An aspartate on a helical face of the target, a DUF1428 domain-containing protein from Bacillaceae, sits amid hydrogen bonds from the CDR3 loop of the starting nanobody. Every structure here is predicted, and every binding outcome is inferred from those predictions rather than measured.

Target sequence: MAHLLVYLYKIKPEAKEKFLEISAKTNKKFQEYGGVTEQIFKLSPSSKNYGISLIPEKLDVKEDEELWIGLLHFQSEEHVRITMEDFDSDKEVNELLNEFVAHVAPLDHILFGEFVSEHTTIKR

Starting nanobody: QVQLVESGGGLVQAGGSLRLSCAASGSVYFILAMGWYRQAPGKQRELVAAILYDGSIKYADSVKGRFTLSRDNAKNTVYLQMNSLKPEDTAVYYCNVQKFLSYWGQGTQVTVSS

Residues are numbered sequentially along each chain, not by an antibody scheme. The aspartate is target D88, and it meets binder K99, F100, L101 and Y103. The binder's CDR1 lies against target S89 and a second helix bearing N94, L97, N98 and V101, while CDR2 reaches as far as the target loop residue L107. Each step makes one mutation in the binder and is compared with the incumbent, the best design so far.

## Step 1: Y53F

Y53F, in CDR2, is expected to leave affinity about the same. Phenylalanine still rests against target V101 and L107 but lacks the hydroxyl for tyrosine's hydrogen bond to target N98, which suggests that this bond adds little. The incumbent keeps Y53.

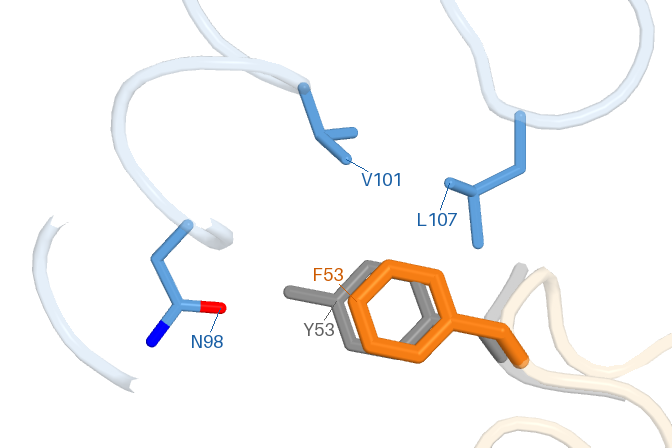
Y53F, with the old side chain in gray, the new one in orange, and target N98, V101 and L107 in blue. These views use one predicted model apiece and draw its polar contacts as dashes; the discussion ignores those that don't recur across predictions.

## Step 2: Y103I

In CDR3, Y103I is expected to reduce affinity sharply. Tyrosine hydrogen-bonds to target D88, whereas isoleucine has no side-chain donor, and the mutant cannot be placed reliably on the target. Losing that polar contact is a plausible cause, and Y103 stays.

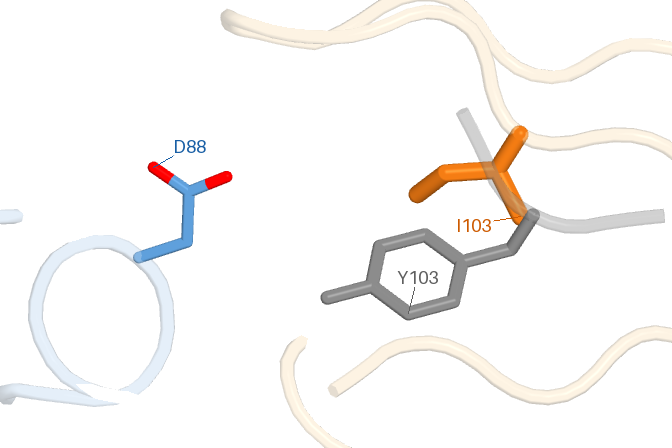
Y103I beside target D88.

## Step 3: F100V

A large reduction in affinity is expected from F100V, also in CDR3. The phenylalanine lies against target M84, F87, D88 and L97, and its backbone hydrogen-bonds to D88. Valine gives no dependable binding mode and is discarded. It may give up the ring's packing while offering nothing in exchange.

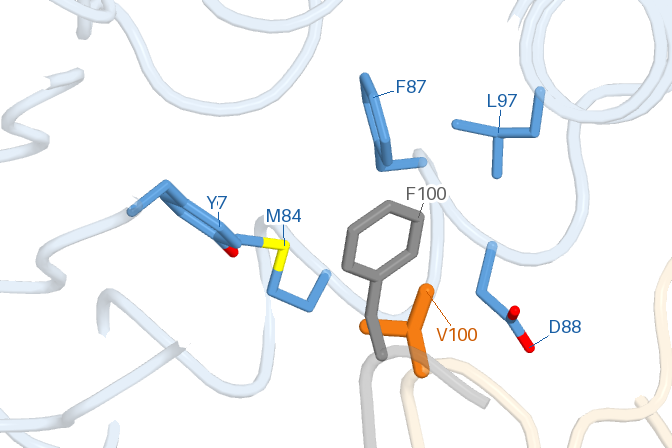
F100V among target Y7, M84, F87, D88 and L97.

## Step 4: F30D

The CDR1 mutation F30D is expected to reduce affinity greatly. Binder F30 covers target N94, L97, N98 and V101, with a backbone hydrogen bond to N94. With aspartate, the binder's position becomes uncertain, probably because a short, charged side chain suits this partly nonpolar surface poorly. The incumbent is unchanged.

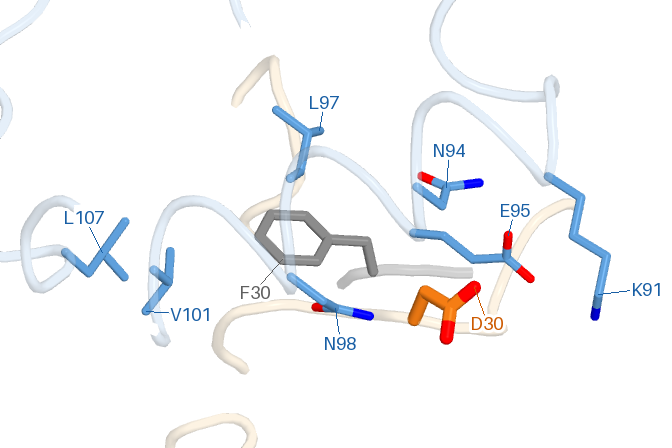
F30D with nearby target residues, including N94, L97, N98 and V101.

## Step 5: F100Y

F100Y adds only a hydroxyl, yet it is expected to reduce affinity steeply. Where phenylalanine fits against target M84, F87, D88 and L97, tyrosine yields no trustworthy complex. There may be no room or partner for a polar group at the ring's tip, though no modelled contacts confirm this. The mutation is dropped.

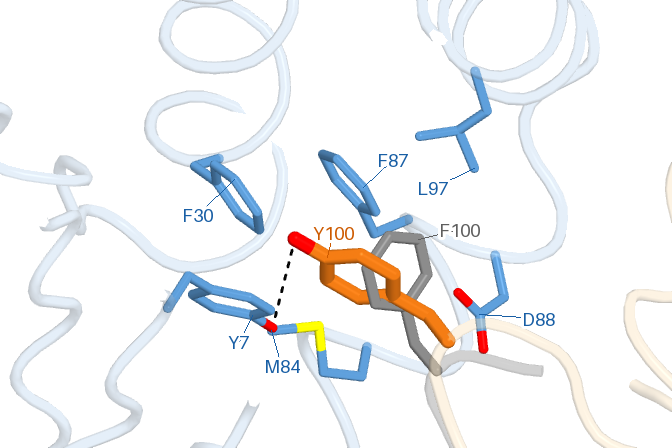
F100Y with the target's own Y7, F30, M84, F87, D88 and L97.

## Step 6: Y53K

With Y53K, affinity is expected to fall. Tyrosine touches target V101 and L107 and bonds to N98, but the lysine variant has no reliable placement. Since phenylalanine is tolerated, the likelier cause is the exchange of a ring for a flexible, charged chain beside nonpolar residues. The starting design remains the incumbent.

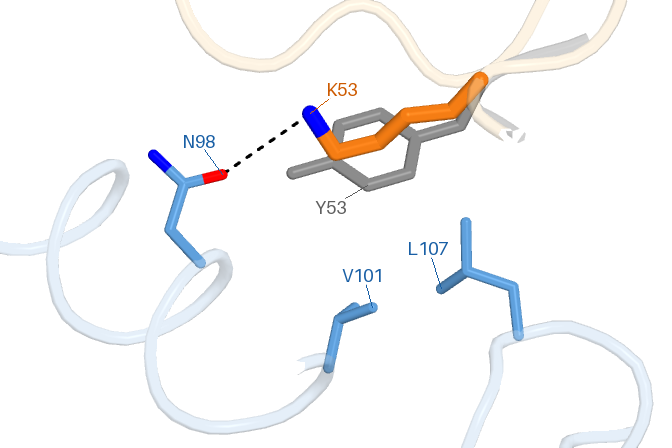
Y53K near target N98, V101 and L107.

## Step 7: Y29D

Y29D, in CDR1, is expected to enhance affinity greatly. Tyrosine leans on target S89 and N94. Aspartate leaves S89, keeps N94 and adds a backbone hydrogen bond to target N98. Elsewhere, binder L32 now reaches target L107, and binder K99 hydrogen-bonds to target N94.

Because the gains involve the backbone and other residues, the smaller side chain may help by letting the loops settle differently, more than through its charge. This design becomes the incumbent.

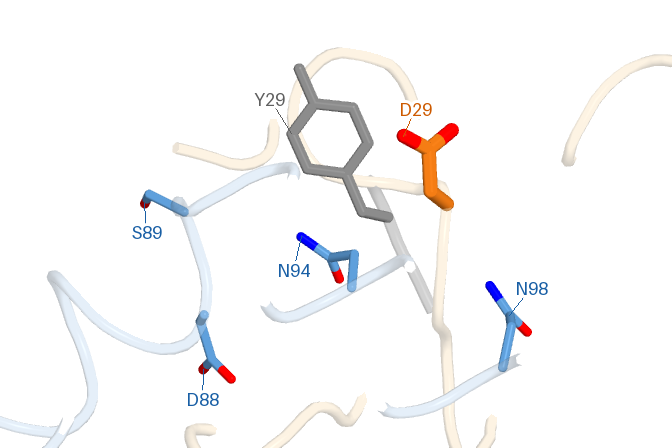
Y29D with target D88, S89, N94 and N98.

## Step 8: F100S

Little change in affinity is expected from F100S. In the new incumbent, binder F100 contacts target Y7 as well as M84, F87, D88 and L97. Serine retains only the packing against M84 and the backbone bond to D88, but its hydroxyl also hydrogen-bonds to D88. That polar contact appears to offset the lost ring. The mutation is not carried forward.

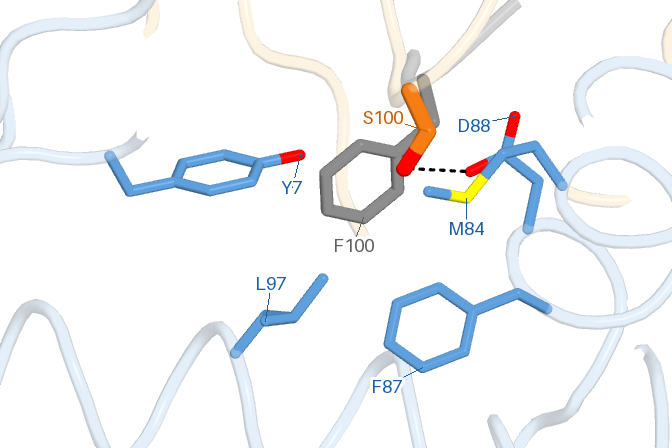
F100S amid target Y7, M84, F87, D88 and L97.

## Step 9: F30I

F30I is expected to reduce affinity substantially. The incumbent's ring touches target N94, L97 and N98, while isoleucine reaches only N94. Binder D29 loses its contacts with target N94 and N98, and binder Q1 loses its backbone bond to target S89. A new contact between binder F100 and target V93 does not compensate. The ring seems to help seat the surrounding loop, and it stays.

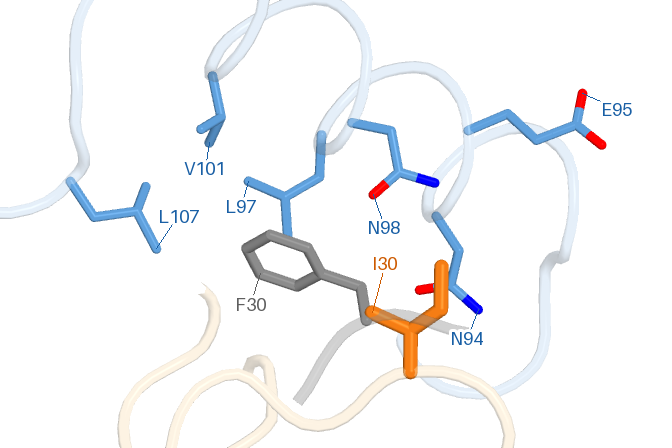
F30I facing target N94, E95, L97, N98, V101 and L107.

## Step 10: F100N

The CDR3 mutation F100N is expected to enhance affinity. Asparagine gives up most of the ring's packing, keeps target M84, and hydrogen-bonds to target D88 through both backbone and side chain. Serine makes the same contacts, so they do not explain asparagine's advantage.

A compact donor apparently suits this position better than valine or tyrosine, although those were tried before Y29D and the comparison is imperfect. The incumbent now carries Y29D and F100N.

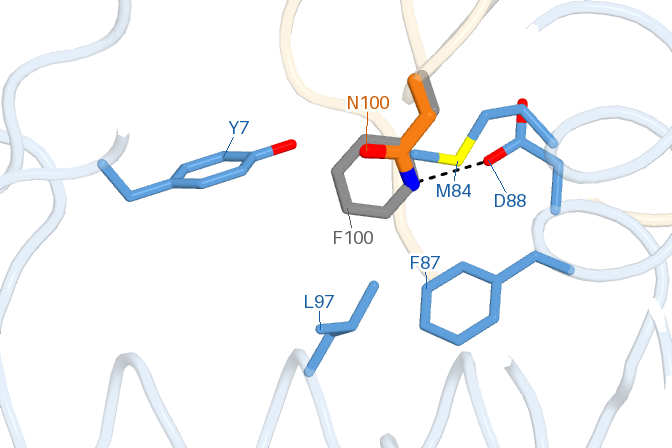
F100N surrounded by target Y7, M84, F87, D88 and L97.

## Step 11: F30Y

Affinity is expected to drop sharply with F30Y. In this incumbent, binder F30 spans target N94, L97, N98 and V101 and bonds to N94 through its backbone. Tyrosine leaves no convincing bound arrangement, perhaps because its hydroxyl crowds the helix or is buried without a partner. Phenylalanine is retained.

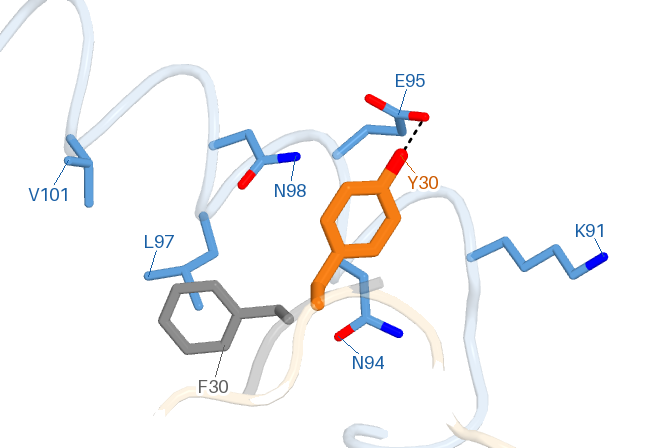
F30Y alongside target K91, N94, E95, L97, N98 and V101.

## Step 12: K99G

K99G removes a CDR3 side chain and is expected to reduce affinity greatly. Lysine lies against target D88 and hydrogen-bonds to N94, whereas glycine only grazes D88. Binder D29 trades target N94 and N98 for K91 and a backbone-to-backbone bond with D88, and the backbone bond to target S89 passes from binder Q1 to S27.

The lysine may keep the binder aligned across the helices, and glycine may also loosen CDR3. The incumbent keeps K99.

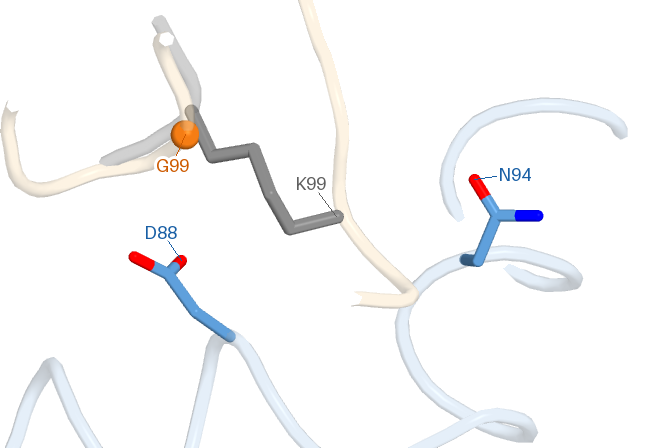
K99G with target D88 and N94.

## Step 13: L32F

For L32F, in CDR1, expected affinity is essentially unchanged. Either side chain touches target L107, and in the mutant binder F30 touches it too. Extra bulk seems to be accommodated here without benefit, so L32 remains.

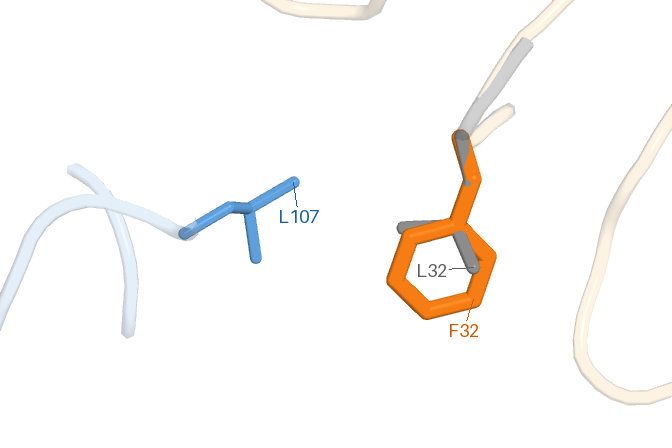
L32F next to target L107.

## Step 14: F30I

Repeated with N100 in place, F30I is again expected to reduce affinity heavily. Isoleucine touches target N94 and L97 but loses N98, V101 and the backbone bond to N94. Binder D29 no longer bonds to target N98, and binder L32 leaves target L107.

Binder Q1 rearranges against target E85 and S89, and binder K99 gains a bond to the backbone of target D88. These contacts appear to be poor substitutes, and the incumbent stands.

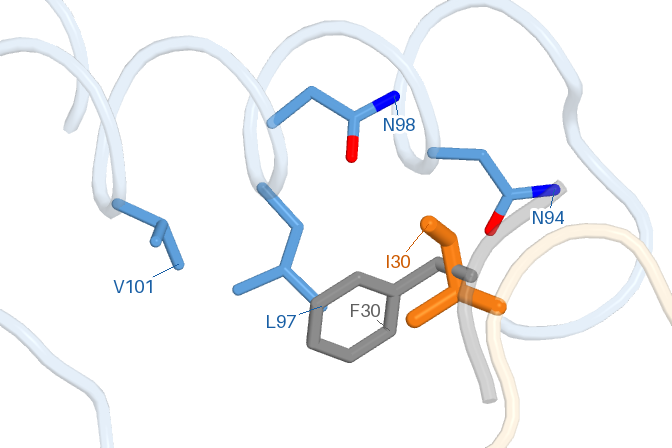
F30I against target N94, L97, N98 and V101.

## Step 15: Y103V

A steep loss of affinity is expected for Y103V. Tyrosine both touches and hydrogen-bonds to target D88, while valine makes no consistent contact. Binder F30 gains target L107 and binder K99 bonds to the backbone of target D88, without making up the difference. As with Y103I, a branched hydrocarbon probably lacks the necessary reach and donor. Y103 is kept.

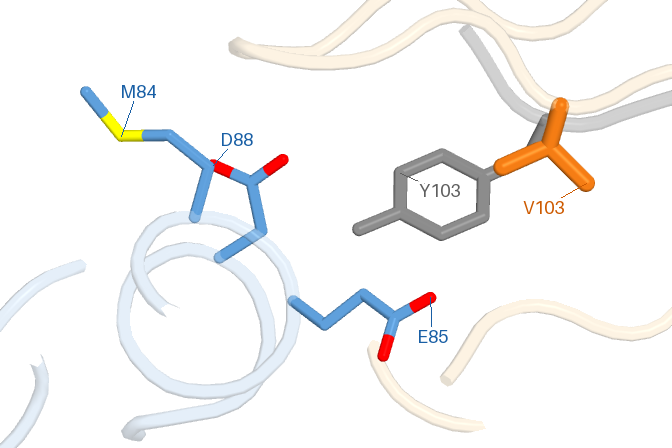
Y103V near target M84, E85 and D88.

## Step 16: F30L

F30L is expected to reduce affinity by a wide margin. Of the ring's partners, leucine keeps only target N94 and L97, and the backbone bond to N94 disappears. Binder D29 also loses its bond to target N98, and binder L32 its contact with target L107. The resemblance to isoleucine suggests that hydrophobicity cannot replace the size and flat shape of phenylalanine, which stays.

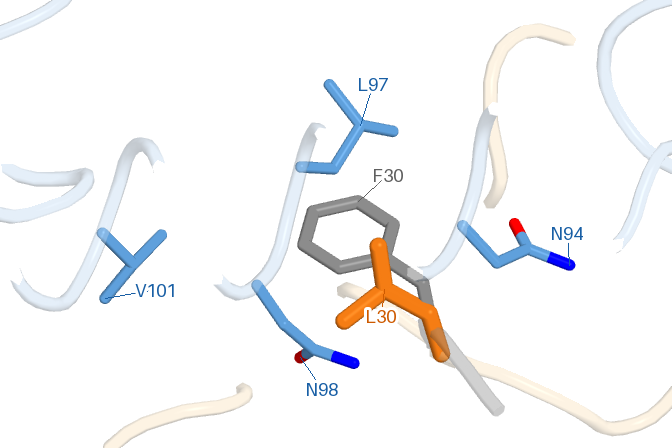
F30L with target N94, L97, N98 and V101.

## Step 17: S27R

In CDR1, S27R is expected to reduce affinity. Serine simply touches target S89. Arginine hydrogen-bonds to that residue's backbone and extends along target S89, K91 and N94, so the contacts alone do not explain the loss. Restraining a long side chain, or placing positive charge near target K91, may cost more than it gains. S27 is retained.

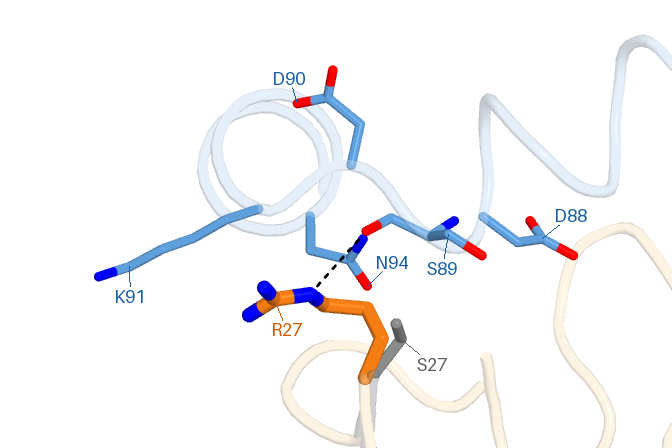
S27R beside target D88, S89, D90, K91 and N94.

## The resulting design

The best design overall is the incumbent from step 10, carrying Y29D and F100N. Together these mutations are expected to enhance affinity greatly over the starting nanobody, though the interface is predicted with only moderate confidence.

Final sequence: QVQLVESGGGLVQAGGSLRLSCAASGSVDFILAMGWYRQAPGKQRELVAAILYDGSIKYADSVKGRFTLSRDNAKNTVYLQMNSLKPEDTAVYYCNVQKNLSYWGQGTQVTVSS

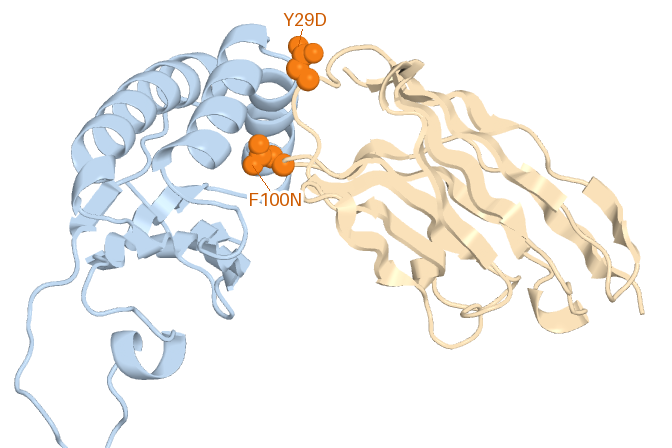
The whole final complex, with the target in pale blue, the binder in pale orange, and the side chains changed by Y29D and F100N as orange spheres.

## What this target wants from a binder

Around target D88, the predictions favor hydrogen-bond donors in CDR3: asparagine at binder position 100, tyrosine at 103, and lysine at 99, which rests on D88 while bonding to target N94. Binder L101 adds a backbone bond to D88 and covers target R81, M84 and E85, but no alternative is tested there.

Along the target helix from N94 to V101, they favor phenylalanine at binder position 30, with aspartate preferred over tyrosine at 29. The area near target L107 is more permissive, accepting tyrosine or phenylalanine at binder position 53 and leucine or phenylalanine at 32.

In the binder, the predictions argue against aliphatic, acidic or hydroxyl-bearing replacements for F30, valine or isoleucine at 103, glycine at 99, lysine at 53 and arginine at 27. Valine and tyrosine at 100 are also disfavored, at least in the starting design.